# Substitutions in a minibinder against a Providencia fimbrial protein

The target was a fimbrial protein from Providencia.

Target sequence: MVFFLFNSSAQGRDISFNVHNAIYPAGVSKHGVYVLKGSIYSALKHKGFKIWCDDSNNECVLNGLNSQIKVKLEGEEGISYIDDNGALMILSSSPDDFCYFKIVIDGYQNIKPGKYDLGLNAAIVTD

Starting binder sequence: SLLENFTAHFELDEDNDNGFVIEDIQQSVTEDEDGTKILSVKITLEYVKDPELLKEKRKKRKKKKQ

This is the structural model for those sequences.
């Protein structure tokens, strides 16, 4: 039983707990893989959009009955950024163009089957 | 609330089999106290692990959207 050397009776279970963090391969896992792609346009005069989630804890989440999935908003590089409150700011170079963003899983998570709600808000940036 | 001030669309990442289906999208426009128009969107998703059920539910959602 050579490989039970990793598993002394006193300590093998503790090492297993540390490895458990590495075995949470959620169903949606990869950075850059998105849950949703959104596009937004307004005929009102604007310089872009501010987009934020309903959650008041500075986190963007999908809310299920007994679980939450942490997500984040991602915009196009070079024309967007995340502000201090977690809102996505997107600059629009032309008011006739759609602005695009993604909603992505934030880190590796174990996702339980079921229904989830996402609340989003958007406002026009005029300055 | 009138939606004519905003046009917003949402689509899944179907190329990566991420397990999600859009069940519903509700949108409305409100005004804050400064008169700024805010588009509010509620998206109901379902996460489905069974890949055959996922394909069936995504197919049904596409037909409903058309």
């Amino acid at each position: 039983m050579v490989f039970f050397l990793f598993n002394s009776s006193a300590q093998g279970r503790d090492i297993s707990f540390n490895v458990h963090n590495a075995i949470y391969p959620a169903g949606v896992s990869k950075h850059g893989v998105y849950v949703l792609k959104g596009s937004i346009y307004s005929a009102l005069k604007h310089k872009g959009f501010k987009i934020w989630c309903d959650d008041s804890n500075n986190e963007c989440v999908l809310n299920g009955l007994n679980s939450q999935i942490k997500v984040k908003l991602e915009g196009e590089e070079g024309i967007s950024y995340i502000d201090d409150n977690g809102a996505l700011m997107i600059l629009s170079s032309s008011p006739d163009d759609f602005c695009y963003f993604k909603i992505v899983i934030d880190g590796y998570q174990n996702i339980k089957p079921g229904k989830y709600d996402l609340g989003l808000n958007a406002a026009i940036v005029t300055d | 609330s009138l939606l004519e001030n905003f046009t917003a669309h949402f689509e899944l990442d179907e190329d990566n089999d991420n397990g999600f289906v859009i069940e519903d999208i509700q949108q409305s426009v409100t005004e804050d106290e400064d008169g700024t128009k805010i588009l509010s969107v509620k998206i109901t998703l379902e996460y489905v692990k069974d890949p055959e059920l996922l394909k069936e539910k995504r197919k049904k959602r596409k037909k409903k959207k058309q």

All structures and binding effects described here were predicted rather than measured, and may be mistaken.

## The first strand and the loop that follows it

The first candidate carried L12I, at a binder loop position where leucine only grazed target Y34, V35 and L36. Computed against the starting sequence, the substitution was positive for binding. The isoleucine packed against target L36, and its branch close to the backbone may have placed nonpolar surface within easier reach of that residue. Elsewhere, binder N5 gained contact with target A43, and binder F6 with target F49 and A122, while binder T7 and F20 drew away from target F98 and I105, respectively. The benefit may therefore have extended beyond the loop. This candidate became the parent sequence.

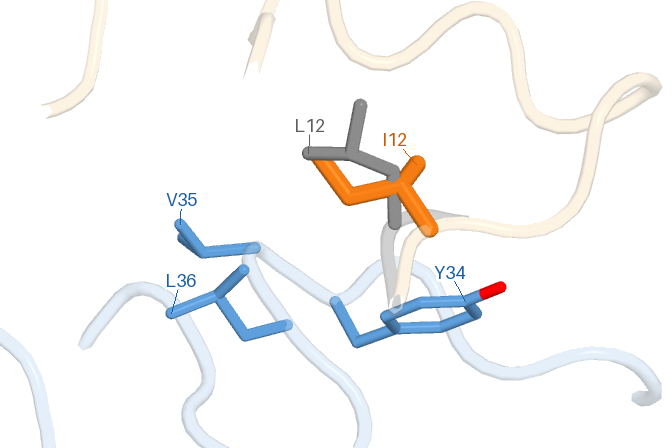
L12I beside target Y34, V35 and L36, with the old side chain in gray, the new one in orange and target residues in blue. The close-ups each come from a single predicted structure, whose polar contacts are dashed; the text follows the consensus of the predictions, so the two can differ.

T7N altered a residue of the binder's first strand whose backbone was hydrogen-bonded to that of target Y41. Should the binder carry T7N, the prediction ran, its affinity would hold steady. Asparagine made the same bond, which needs no particular side chain and probably accounted for the tolerance. Binder N16 lost a hydrogen bond to the backbone of target Y34 at no evident cost. The parent sequence was kept.

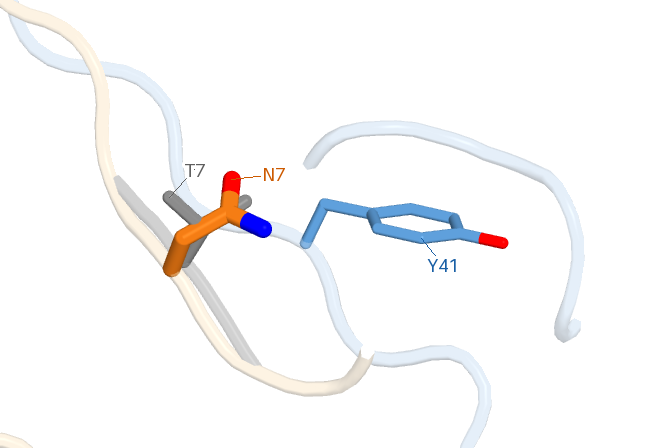
T7N shown with target Y41.

N16A removed the amide from a binder loop residue that lay against target Y34 and hydrogen-bonded to both its backbone and its side chain. The takeaway for N16A was that predicted binding stayed about the same. Alanine still rested on Y34, although the hydrogen bonds disappeared, as did packing between binder D13 and target K37. Polar bonds that compete with water often bring little net gain, which may have been the case here. The substitution was not adopted.

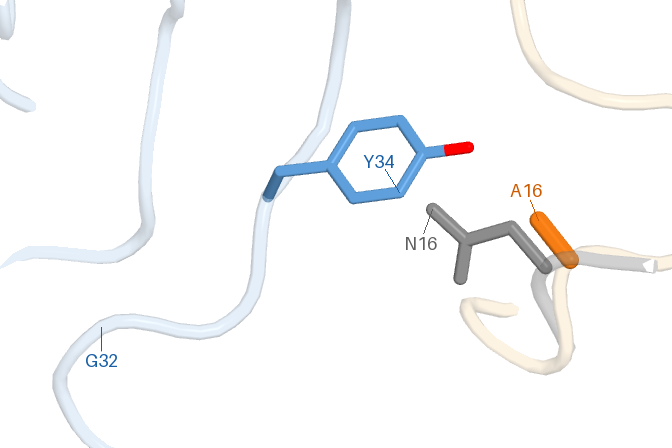
N16A shown with target G32 and Y34.

## The end of the third strand and the flanking loops

Y47P replaced a tyrosine in the binder's third strand that packed against target A22, I111, P113 and Y116 and shared a backbone hydrogen bond with target G114. In the computed comparison with the parent sequence, it was negative for binding. Proline kept only the contacts with I111 and Y116. It has neither a broad aromatic ring nor a backbone amide hydrogen, so it probably weakened packing and strand pairing together. Other contacts shifted in both directions: binder E46 left target K115, for example, while binder K42 formed a salt bridge with target D117. The tyrosine was retained.

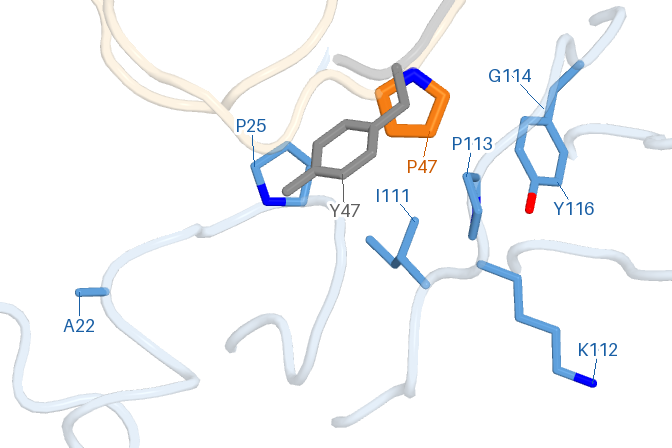
Y47P among target A22, I111, P113, G114 and Y116.

N5Q lengthened a binder loop residue that hydrogen-bonded through its backbone to target S42 and A43 and also packed against A43. With N5Q in the binder, affinity was expected to remain level. Glutamine preserved the hydrogen bonds and leaned on target L44 instead, apparently trading one modest contact for another. The parent sequence was left unchanged.

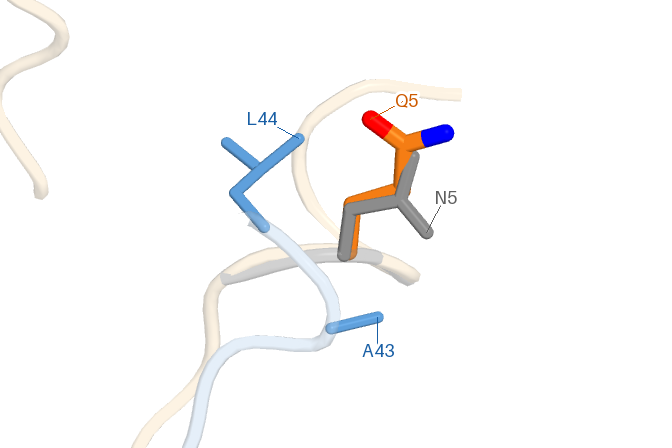
N5Q shown with target A43 and L44.

K49E reversed the charge of a binder loop residue that lay against target P113. The conclusion for K49E was that modelled binding held steady. Glutamate kept the P113 contact, and the only loss was the distant packing of binder N5 on target A43. Because proline offers an uncharged surface, the sign of its neighbour's charge probably mattered little. The candidate was set aside.

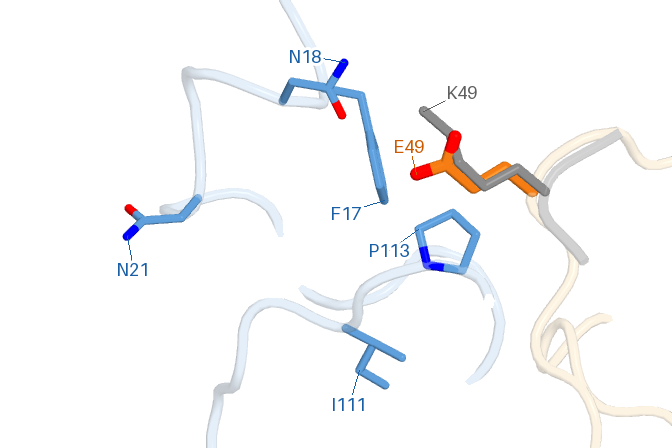
K49E shown with target F17, N18, N21, I111 and P113.

K49R exchanged the same lysine, with its P113 contact, for a larger positive residue. Computed against the parent sequence, the result was flat for binding. Arginine also lay against target P113, and no other contact changed. Lysine, glutamate and arginine all have an aliphatic stem, which may have been all that this contact used. Lysine stayed in place.

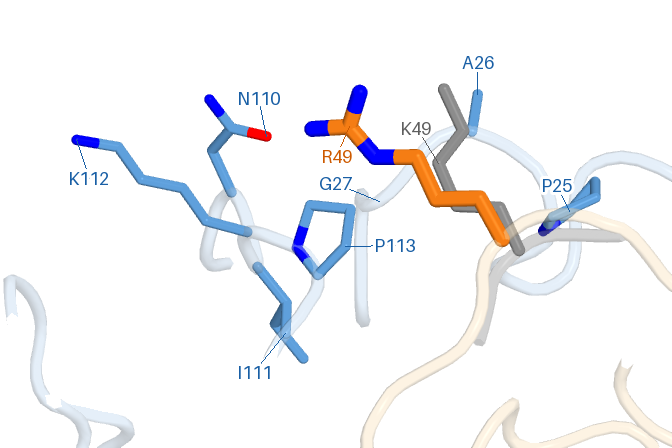
K49R near target P25, I111, K112 and P113.

## The helix and the loop beside target Y34

R61W placed a large aromatic residue in the binder's helix, where the arginine had made no persistent contact with the target. Were the binder to carry R61W, its affinity was predicted to rise. The tryptophan made no persistent contact either, so the interface did not explain the result. An effect on the binder's own conformation was possible but remained conjecture. The candidate, now L12I/R61W, became the parent sequence.

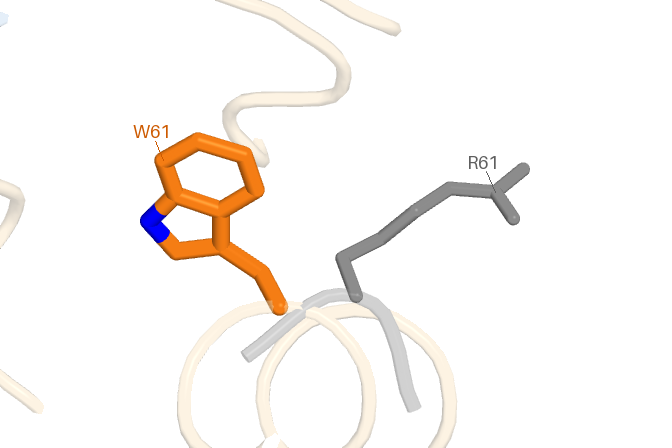
R61W, with no target residue near enough to be drawn.

N16T introduced a branched, hydroxyl-bearing side chain where the binder's asparagine packed against target Y34 and hydrogen-bonded to it. The upshot for N16T was little change in predicted binding. Threonine reproduced both interactions, although the earlier alanine result suggested that the hydrogen bond was dispensable in any case. The substitution was not carried forward.

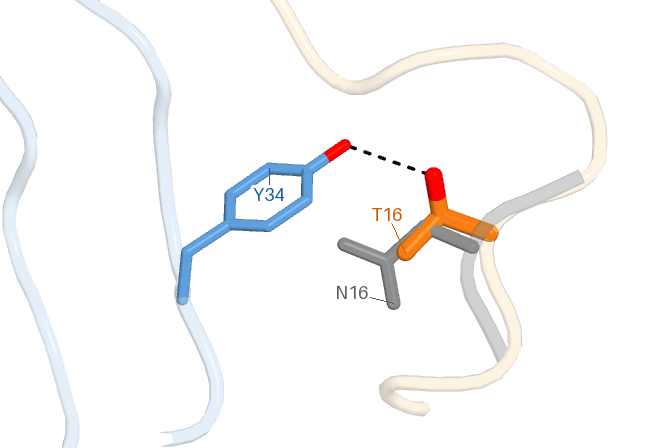
N16T shown with target Y34.

## The third strand along target L120 and A122

L39Y enlarged a residue of the binder's third strand whose only steady contact was a backbone hydrogen bond with target A122. Set against the parent sequence, it was computed to be negative for binding. The bond survived, but binder F6 lost its packing against target S42, A123 and I124. New contacts from binder N5, T7 and F10 to target L44, Y41 and L36, respectively, did not compensate. Tyrosine may have fitted this space less well than leucine and displaced F6 from part of its seat. The leucine was kept.

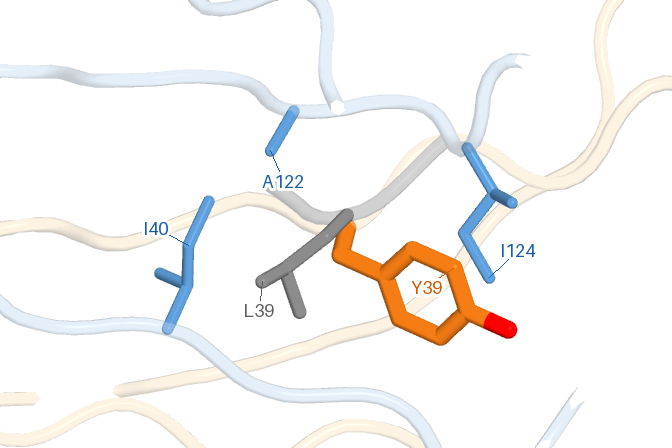
L39Y shown with target I40, A122 and I124.

V41A trimmed a binder residue on the same strand that paired through its backbone with target L120. A binder bearing V41A was expected to keep about the same affinity. Alanine maintained the pairing while its neighbours rearranged: binder I43 moved its packing from target L118 to L120, and binder F10 reached target L36 as binder L45 left it. Binder K42 also gained a salt bridge with target D117, and binder D13 ceased to pack on target K37. These adjustments may have offset the smaller side chain. The parent sequence stood.

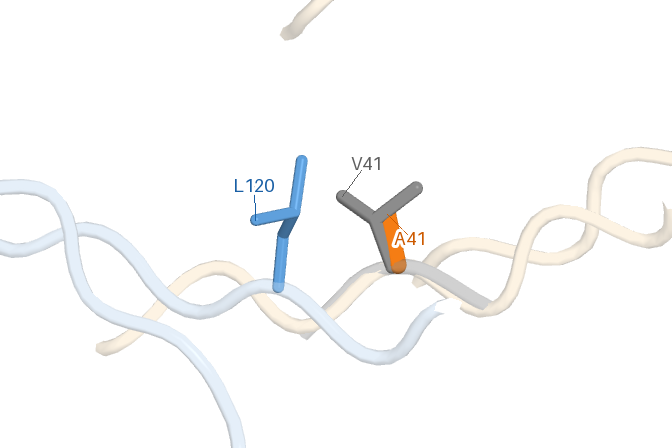
V41A beside target L120, with the old binder superimposed on the new pose.

## Strand positions facing target L36, K37 and A122

E11L removed a negative charge from the binder's first strand, at a residue whose backbone paired with target K37. For E11L, the finding was that computed binding held steady. Leucine retained the pairing and added packing against K37, but contact with a flexible lysine probably buried too little surface to matter. The substitution was not taken up.

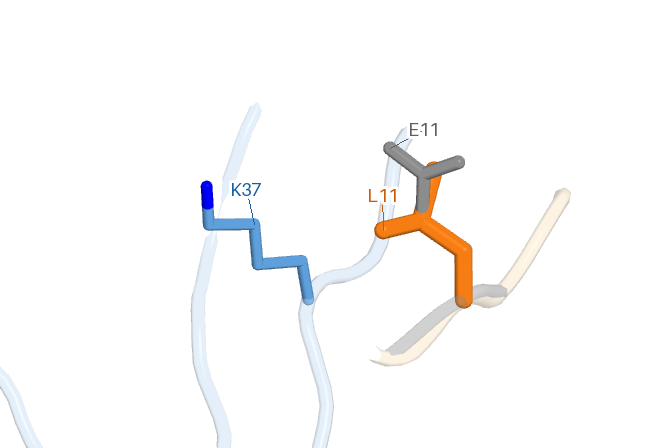
E11L beside target K37, with the old binder superimposed on the new pose.

I22S put a small polar residue into the binder's second strand, where isoleucine had packed against target L36. Computed relative to the parent sequence, the substitution was negative for binding. Serine scarcely reached L36, and binder D13 lost its packing on target K37. Since that second loss had also occurred in neutral candidates, the likelier cause was the removal of hydrophobic bulk beside L36. The isoleucine was retained.

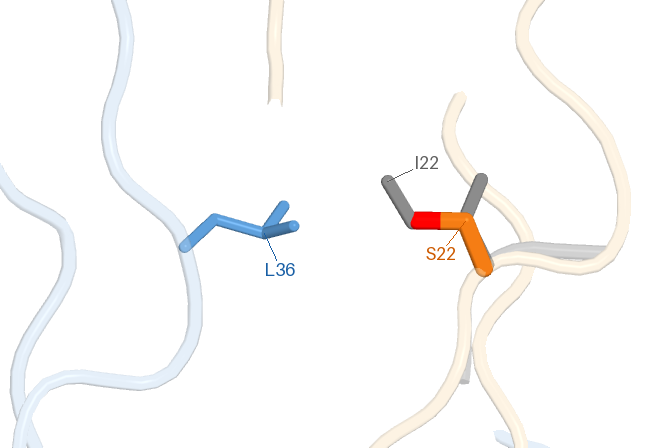
I22S shown with target L36.

L39V shortened the binder leucine whose backbone paired with target A122. Should the binder carry L39V, its affinity was expected to fall. Valine kept the backbone bond and nothing else changed, so the contacts gave no explanation. With both a larger and a smaller residue disfavored, the position plausibly depended on the particular shape of leucine, and the disturbance of binder F6 seen with tyrosine could not be the whole account. The candidate was dropped.

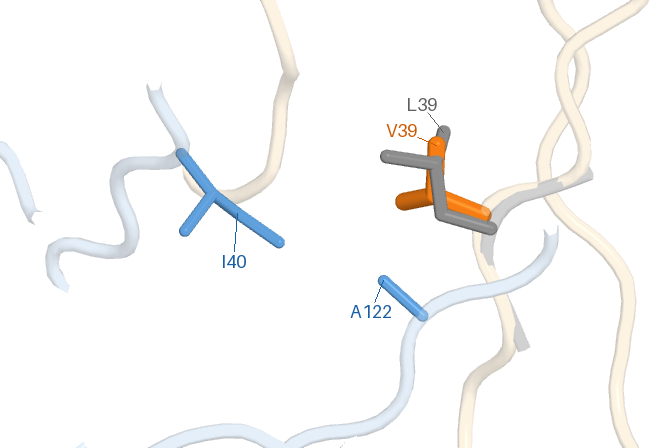
L39V shown with target I40 and A122.

E11R reversed the charge of the binder glutamate that paired with the backbone of target K37. The takeaway for E11R was essentially unchanged predicted binding. Arginine kept the pairing and packed against K37, bringing like charges close together, while binder K42 formed a salt bridge with target D54. These effects may have cancelled, but the similar showing of glutamate, leucine and arginine suggested more simply that this position worked through its backbone. Glutamate remained in the parent sequence.

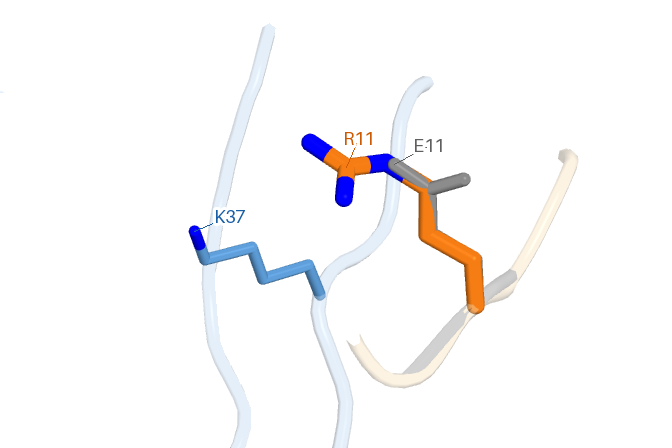
E11R shown with target K37.

## The loop and third strand near target Y34 and L36

N16E introduced a negative charge in place of the binder asparagine that lay against target Y34 and hydrogen-bonded to it. The computed comparison with the parent sequence was flat for binding. Glutamate kept the packing without the hydrogen bond, and binder D13 again lost its packing on target K37. Every residue tried at position 16 had rested on Y34, which appeared to be sufficient. The substitution was not adopted.

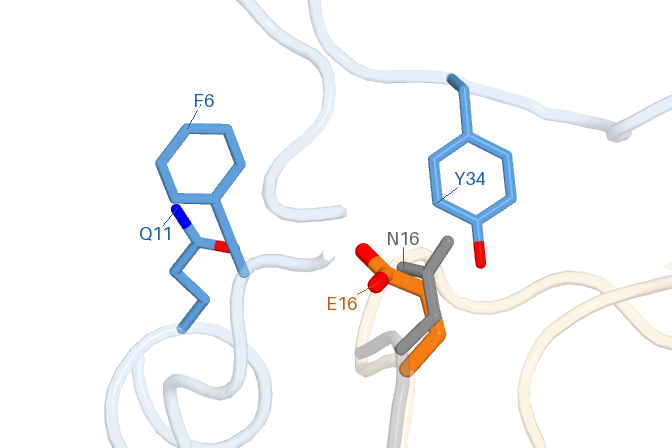
N16E with target F6, Q11 and Y34, the old binder being superimposed on the new pose.

I43V shortened a residue in the binder's third strand that packed against target L36 and L118 and paired with the backbone of L118. With I43V in place, affinity was predicted to stay level. Valine kept the backbone bond and the L36 contact but no longer packed against L118. Binder F10 gained contact with target L36, and binder K42 a salt bridge with target D117, which may have balanced the small loss. The parent sequence was kept.

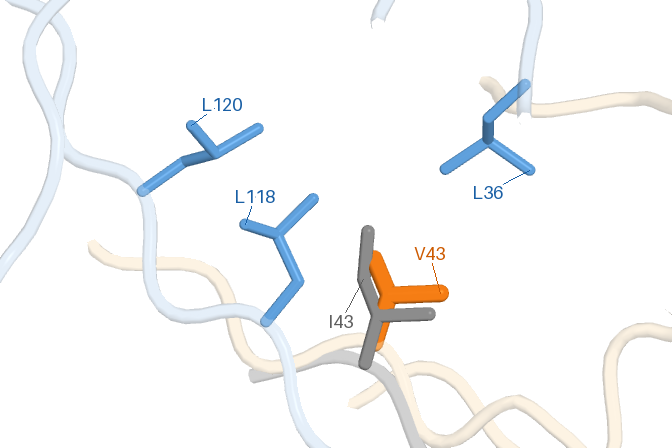
I43V shown with target L36, L118 and L120.

## The interface as a whole

The best design overall was L12I/R61W. It was predicted to bind better than the starting sequence, and its interface was modelled with confidence.

Final binder sequence: SLLENFTAHFEIDEDNDNGFVIEDIQQSVTEDEDGTKILSVKITLEYVKDPELLKEKRKKWKKKKQ

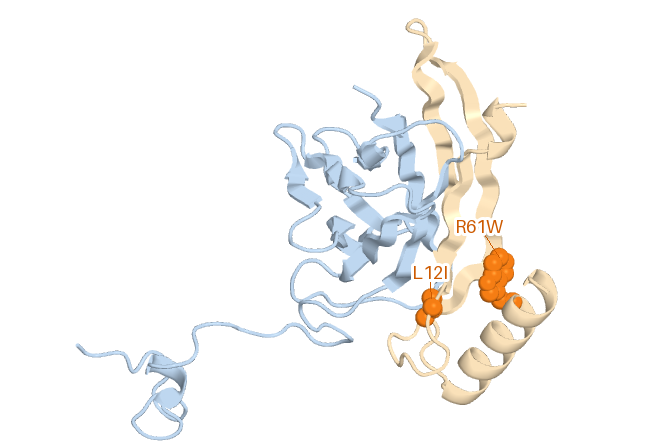
The final complex, with the target in pale blue, the binder in pale orange and the side chains that differ from the start as orange spheres.

The predictions favored a binder that paired its backbone with the target's strands. Binder positions 7, 9 and 11 ran along target Y41, S39 and K37, and the alternating binder positions from 39 to 47 ran along the target from A122 back to G114. Hydrophobic side chains accompanied this pairing: binder F6 lay against target I40, F49 and I124, binder F10 against target F101 and L120, binder F20 against target V35, L62 and I69, and binder L45 against target L36 and L62. Those side chains were never varied, so their importance was inferred from the structure alone, as was that of the salt bridge between binder D13 and target K37.

Among the binder positions tested, the predictions favored isoleucine at 12 and 22 against target L36, leucine at 39, and at 47 a tyrosine able both to cover target P113 and to pair with target G114. They also favored tryptophan at 61, for no reason visible at the interface. They disfavored proline at 47, a small polar residue at 22, and either tyrosine or valine at 39. Binder positions 41 and 43 tolerated slightly smaller nonpolar residues, while 5, 7, 11, 16 and 49 accepted every substitution tried without predicted benefit. On this evidence, the predictions favored intact strand pairing and well-fitted hydrophobic side chains over adjustments of charge or side-chain hydrogen bonding.